A tyrosine on an exposed strand, with a leucine and a methionine nearby and charged side chains around them, marks this site on the target, large ribosomal subunit protein bL21c from Pelagomonadales.

Target sequence: MKYAVIEIGGKQLLVEEGKYYATNRLPHKAGSSLSLQRILLCNDKGRRLVGHPYIENLESVEIKATVLEHFKDSKITVFKMKPKKKTRWTKGHRQAQTRIMIDKIETKPN

Starting nanobody: QVQLQESGGGLVQPGGSLRLSCAASGTISSKYHNGWYRQAPGKERELVASINSYGNTYYAESVEGRFTISRDNVKNTLYLQMNSLKPEDTAMYYCRDFYDDSWGQGTQVTVSS

The two are predicted to dock like this:
Amino acid sequence: MKYAVIEIGGKQLLVEEGKYYATNRLPHKAGSSLSLQRILLCNDKGRRLVGHPYIENLESVEIKATVLEHFKDSKITVFKMKPKKKTRWTKGHRQAQTRIMIDKIETKPN
Amino acid sequence: QVQLQESGGGLVQPGGSLRLSCAASGTISSKYHNGWYRQAPGKERELVASINSYGNTYYAESVEGRFTISRDNVKNTLYLQMNSLKPEDTAMYYCRDFYDDSWGQGTQVTVSS
């Protein structure tokens, strides 16, 4: 099993090869390829690298992602949990997000 | 290593259909996450559609509802079914293996009256 814990878009994500994930809006255009730099942990079929907090030897690990799209989330409105104070309910906040696909998780022992 | 070869491009009238094929050789990884890009003259290459290892698909907004990406694991072949073609779809179309960052040579699609 290939998985990693990465930090991107200000979020930490547990990711697997070939899966899609959303994070806060990234500046890259759709279709862009990214080599991830902030990796906290990587497991490549039992070979585990652990950072403190980040893996410093980036020659030993390669995690690639593709930016798929930018979108606004259908947000759960936090105000539904507040007292009934009717100020300016500005509609649910729709956070700008980016969907990425994790293309490769690989360690390079040598 | 994955080798990719596109085919199925050509000249078609607006409203017509084409089916692009991308034959892949190499490791099983090429069957998991692949995509189609296109590049019109003078423009940057753009992602058109992708399919991941679980069969989930992504489509650019400009083609959603008209294009369908699919994969035949027996033939190790990626497809792009293009319906309701428009002149704006005119471009060189490339398939890509995201794992190996491999590209095909491209196939030309021209949509013209």

All structures and binding effects here are computed predictions rather than measurements. Numbering runs sequentially along each chain, without an antibody scheme, and residues belong to the binder unless assigned to the target.

Initially, the binder's CDR2 loop lies against target Tyr20, while His33 in CDR1 and Phe98 in CDR3 cover target Met101 and Asp103. Each variant is made from, and compared with, the best design so far.

Q: Would you expect glutamate in place of Asn56 to help this binder engage the target?

A: Yes, it is predicted to help. This CDR2 position keeps its backbone hydrogen bond to target Tyr20 and now also rests against that residue, probably because glutamate's extra methylene gives it more reach. The mutation is carried forward.

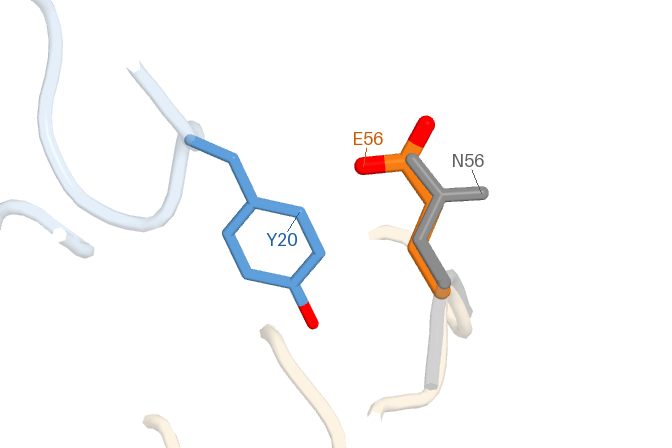
Glutamate in place of Asn56 beside target Tyr20, with the old side chain gray, the new one orange and the target blue. Each close-up shows one of several predicted models, with close polar atoms joined by dashes; the text goes by what most predictions agree on, which may be fewer bonds.

Q: How would you characterise the binding outcome of arginine in place of Asn52, tyrosine in place of Phe98 and asparagine in place of Tyr99?

A: Predicted binding is greatly impaired, and no reliable pose emerges. Arginine may be too long for the spot where Asn52 hydrogen-bonds to the backbone of target Gly18, and asparagine too short to copy Tyr99's contacts with target Lys2 and Lys104.

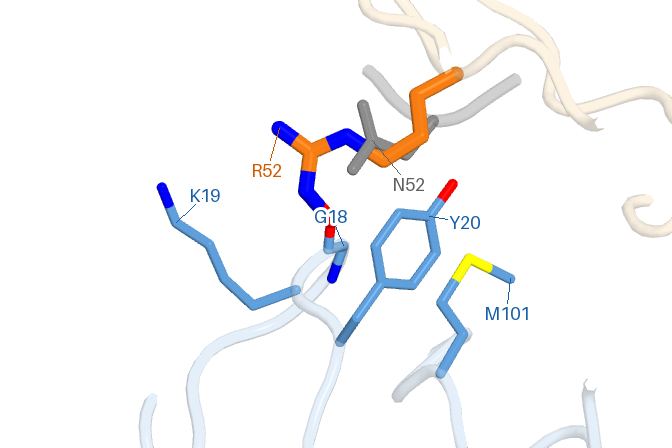
Arginine in place of Asn52, near target Gly18, Lys19 and Tyr20.

Q: Would you expect leucine in place of Glu56, asparagine in place of both Arg96 and Asp101, and phenylalanine in place of Tyr99 to destabilise the complex?

A: Yes, severe destabilisation is predicted, leaving the binder's placement uncertain. In CDR3, the hydrogen bonds from Arg96 to target Ser33 and from Tyr99 to target Lys2 are plausible casualties, since asparagine is short and phenylalanine lacks a hydroxyl.

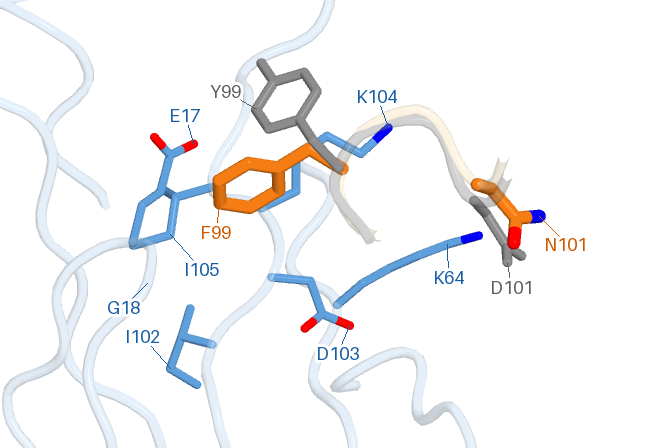
Phenylalanine in place of Tyr99 and asparagine in place of Asp101, overlaid on the earlier pose near target Lys64 and Lys104.

Q: Does binding survive glutamine in place of His33, valine in place of Phe98, and phenylalanine in place of both Thr57 and Tyr99?

A: No, it is predicted to weaken sharply, with no dependable pose. His33 and Phe98 both lay rings against target Met101 and Asp103, a surface that glutamine and valine may cover poorly, though no mutation is tested alone.

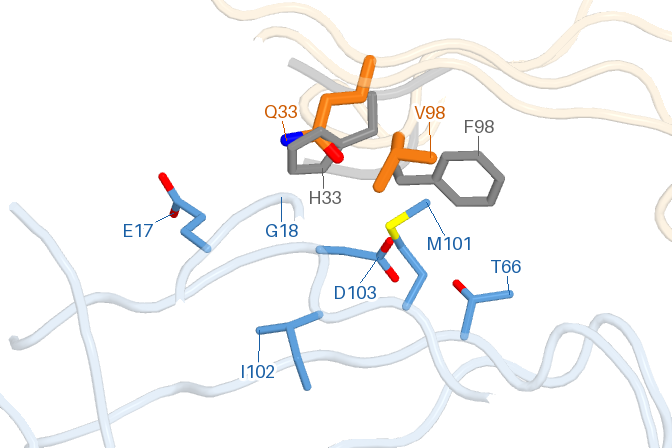
Glutamine in place of His33 and valine in place of Phe98, near target Met101 and Asp103.

Q: Do isoleucine in place of Asn52, asparagine in place of Tyr54, tyrosine in place of Phe98 and histidine in place of Tyr99 confer improved recognition?

A: No, modelled recognition worsens greatly. Ile52 touches target Tyr20 and Leu68, but its nonpolar side chain cannot hydrogen-bond to target Gly18. Asn54 loses target Lys19, Tyr98 keeps only target Thr66, and His99 gives up the bonds to target Lys2 and Lys104.

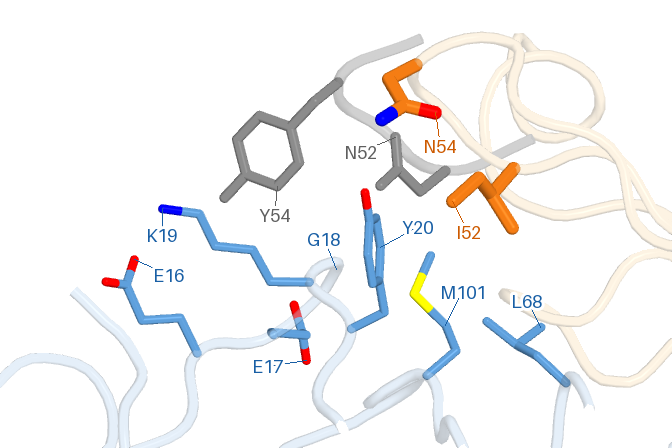
Isoleucine in place of Asn52 and asparagine in place of Tyr54, near target Gly18, Lys19 and Tyr20.

Q: Would you expect tyrosine in place of Asn52, phenylalanine in place of Tyr58, lysine in place of Arg96 and asparagine in place of Tyr99 to help engagement?

A: No, they are expected to hinder it severely. Each original residue hydrogen-bonds to the target, Tyr58 to the backbone of target Leu68. Polar links may therefore be lost across CDR2 and CDR3, but there is no trustworthy pose to check.

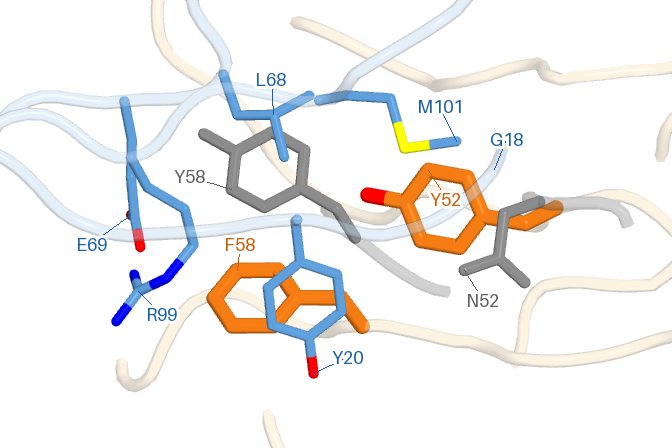
Phenylalanine in place of Tyr58 and tyrosine in place of Asn52, near target Tyr20 and Leu68.

Q: How would you characterise the binding outcome of serine in place of Asn52?

A: Predicted binding is about unchanged. Serine still touches target Tyr20 but loses the bond to target Gly18. New hydrogen bonds, from Ser50 to target Tyr20 and between the backbones of Ser53 and target Gly18, may compensate. Asn52 stays.

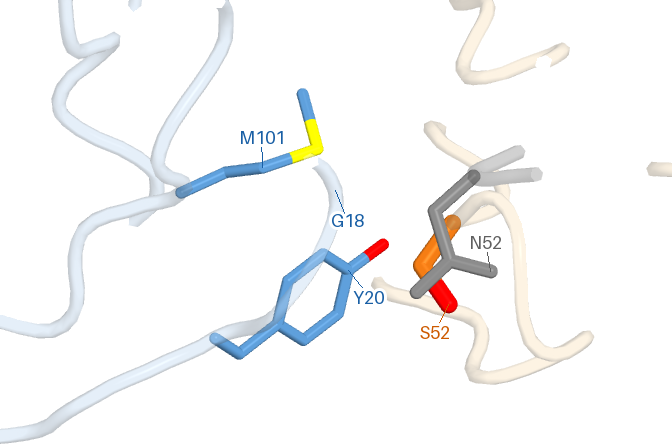
Serine in place of Asn52, near target Gly18, Tyr20 and Met101.

Q: Would you expect glutamate in place of Ser50, threonine in place of Asn52 and isoleucine in place of Phe98 to destabilise the complex?

A: Yes, the complex is predicted to be far less stable, its geometry unclear. Ser50 in CDR2 only grazes target Tyr20 and Leu68, so glutamate may push bulk and charge against them. Isoleucine also lacks Phe98's flat face for target Met101.

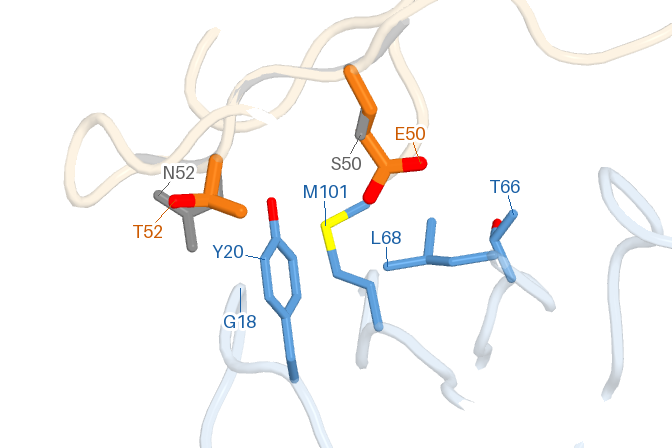
Threonine in place of Asn52 and glutamate in place of Ser50, overlaid on the earlier pose near target Tyr20 and Leu68.

Q: Does binding survive methionine in place of Ser50, glutamine in place of both Asn52 and Tyr99, and lysine in place of Phe98?

A: No, computed binding weakens drastically, without a credible pose. Longer side chains may crowd target Tyr20, while CDR3 trades the rings lying on target Met101 and Lys104 for flexible, polar chains.

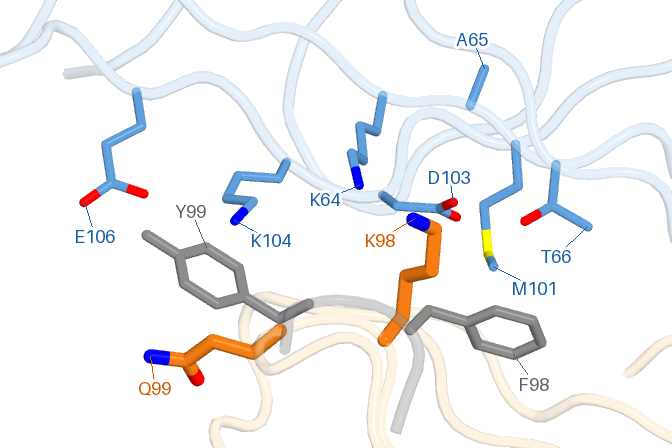
Lysine in place of Phe98 and glutamine in place of Tyr99, overlaid on the earlier pose near target Met101 and Lys104.

Q: Do phenylalanine in place of Tyr54, glutamate in place of Tyr58 and valine in place of Phe98 confer improved recognition?

A: No, predicted recognition is far worse, and the new contacts are uncertain. Tyr58 leans on target Leu68 and Glu69, so glutamate there could face repulsion. Valine may also cover less of target Met101.

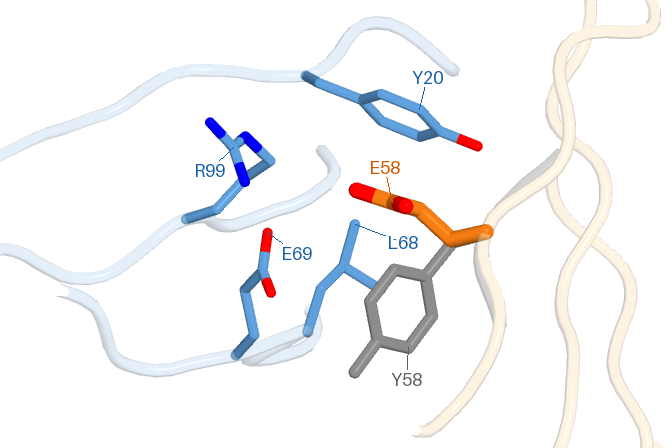
Glutamate in place of Tyr58, overlaid on the earlier pose near target Leu68 and Glu69.

Q: Would you expect aspartate in place of Ser50 to help engagement?

A: No, it is predicted to hinder engagement severely, leaving no convincing pose. Although serine only brushes target Tyr20 and Leu68, a carboxylate beside those largely nonpolar side chains probably sheds water without gaining a partner. A light contact can still be a sensitive position.

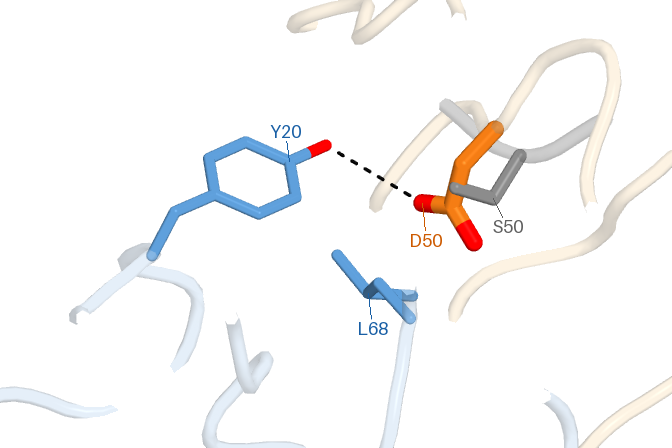
Aspartate in place of Ser50, near target Tyr20 and Leu68.

Q: How would you characterise the binding outcome of serine in place of both His33 and Phe98, proline in place of Thr57 and leucine in place of Tyr58?

A: Predicted binding improves, and the binder shifts. Leu58 now meets target Tyr20 and Arg99, and Ser98 exchanges ring packing for hydrogen bonds to target Asp103 and, through its backbone, target Lys64. Ser33 makes no lasting contact, and Pro57, like threonine, skims target Tyr20.

The framework gains contacts with target Ala30 and Glu69, while Tyr37 loses its hydrogen bond to target Gly31 and Glu44 its salt bridge to target Lys29. No single mutation can be credited, and all four are carried forward.

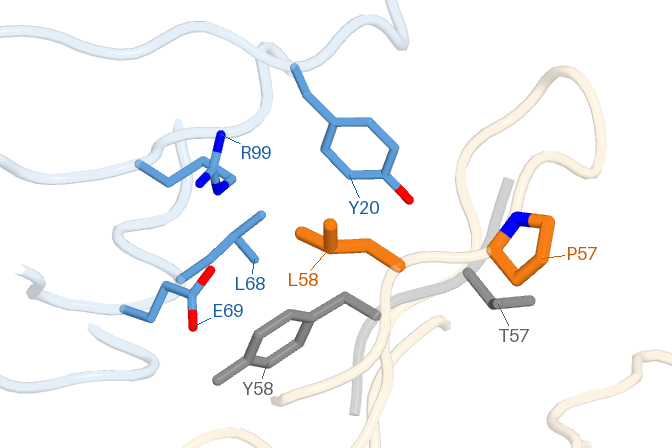
Leucine in place of Tyr58 and proline in place of Thr57, near target Tyr20 and Arg99.

Q: Would you expect phenylalanine in place of Leu58 to destabilise the complex?

A: Yes, the modelled complex is destabilised. The ring adds contacts with target Leu68 and Glu69, but Asn52 loses its hold on target Tyr20, and Tyr54 its hydrogen bond to target Glu17. These CDR2 losses seem to outweigh the gains, including a bond from Tyr32 to target Lys104.

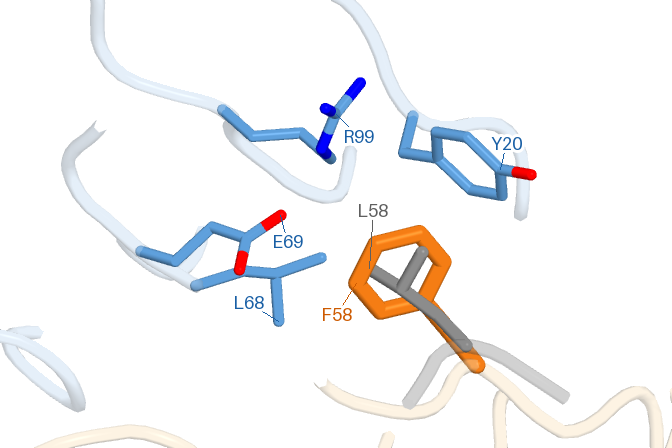
Phenylalanine in place of Leu58, near target Tyr20, Leu68 and Glu69.

Q: Does binding survive tryptophan in place of Asn52, isoleucine in place of Arg96 and arginine in place of Ser98?

A: No, it is predicted to weaken greatly, and the binder cannot be placed reliably. Isoleucine cannot reproduce Arg96's hydrogen bonds to target Gly31 and Thr66, and the other replacements may be too bulky beside target Gly18 and Asp103.

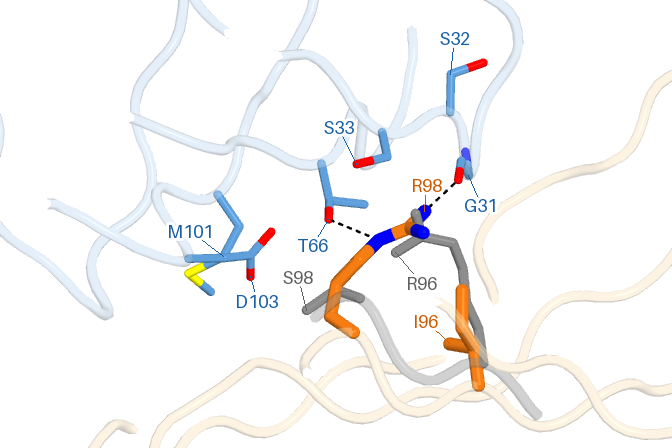
Arginine in place of Ser98 and isoleucine in place of Arg96, near target Gly31, Thr66 and Asp103.

Q: Do valine in place of Ile51, phenylalanine in place of Tyr54 and arginine in place of Ser98 confer improved recognition?

A: No, computed recognition worsens greatly, with no clear pose. Ile51 hardly contacts the target, but phenylalanine removes the hydroxyl that likely links Tyr54 to the backbone of target Glu17. Arginine may not fit serine's space, despite the opposite charge of target Asp103.

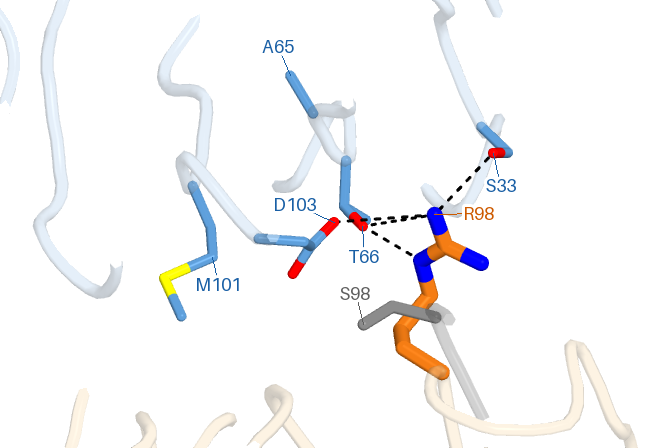
Arginine in place of Ser98, near target Thr66, Met101 and Asp103.

Q: Would you expect phenylalanine in place of both Leu58 and Ser98, with tyrosine in place of Asp100, to help engagement?

A: Yes, they are predicted to help. The binder shifts again, recovering the earlier framework links to target Lys29 and Gly31. Phe98 trades serine's hydrogen bonds for packing across target Thr66, Met101 and Asp103, while position 58 moves from target Tyr20 and Arg99 onto target Leu68 and Glu69.

Phe58 alone is unfavorable, so its value apparently depends on its companions. Tyr100 makes no steady contact that would explain a contribution. All three are kept.

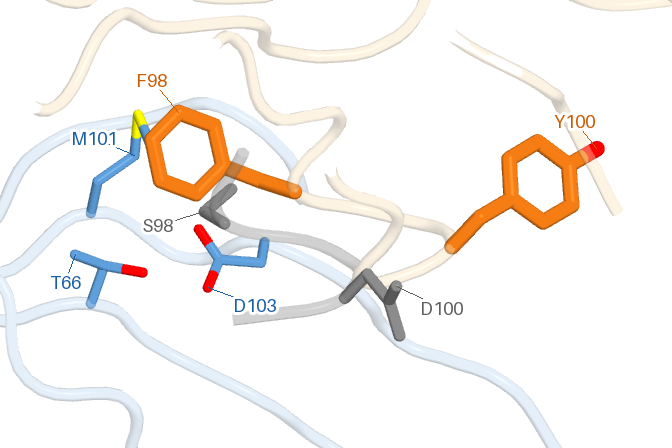
Phenylalanine in place of Ser98 and tyrosine in place of Asp100, with target Thr66, Met101 and Asp103.

Q: How would you characterise the binding outcome of threonine in place of Asn52, leucine in place of Glu56, methionine in place of Phe98 and arginine in place of Tyr99?

A: Predicted binding is greatly impaired. Arg99 forms salt bridges with target Glu17 and Glu106 but brings positive charge near target Lys2, formerly tyrosine's hydrogen-bond partner. Thr52 and Leu56 largely release target Tyr20, and Met98 loses target Thr66, so the cost may be shared.

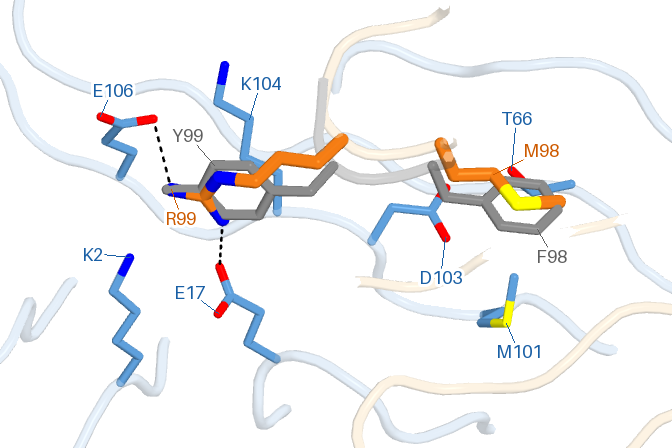
Arginine in place of Tyr99 and methionine in place of Phe98, near target Lys2, Glu17, Met101 and Glu106.

The best design overall carries Ser33, Glu56, Pro57, Phe58 and Tyr100, with Phe98 restored. It has a confidently modelled interface and is predicted to bind far better than the starting nanobody.

Final sequence: QVQLQESGGGLVQPGGSLRLSCAASGTISSKYSNGWYRQAPGKERELVASINSYGEPFYAESVEGRFTISRDNVKNTLYLQMNSLKPEDTAMYYCRDFYYDSWGQGTQVTVSS

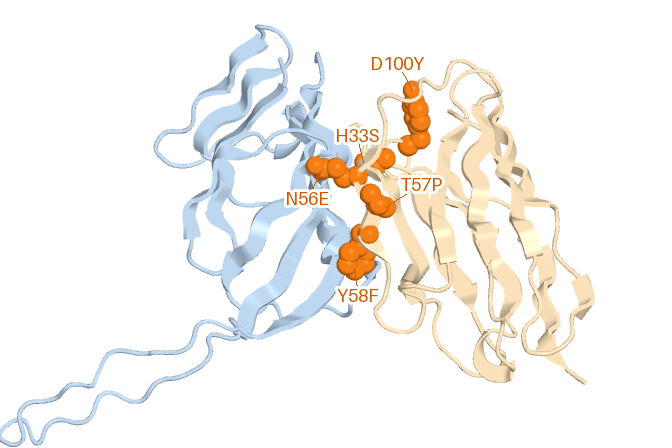
The final complex, with the target pale blue, the binder pale orange and side chains that differ from the start as orange spheres.

For this target, the predictions favor a CDR2 fitted closely around target Gly18 and Tyr20: serine at 50, a small polar residue such as asparagine or serine at 52, tyrosine at 54 and glutamate at 56. They favor phenylalanine at 58, over target Leu68, when accompanied by phenylalanine at 98, over target Met101, although leucine and serine serve in a shifted pose. Framework Tyr37, Glu44 and Leu47, with Arg96, hold the stretch from target Lys29 to Ser33.

Tyr99 supplies both a ring and a hydroxyl to the site's charged edge, and every variant replacing it fares far worse, though always alongside other mutations. The predictions argue directly against aspartate at 50 and, less certainly, against bulk at 50 or 52, negative charge at 58 and positive charge at 98 or 99.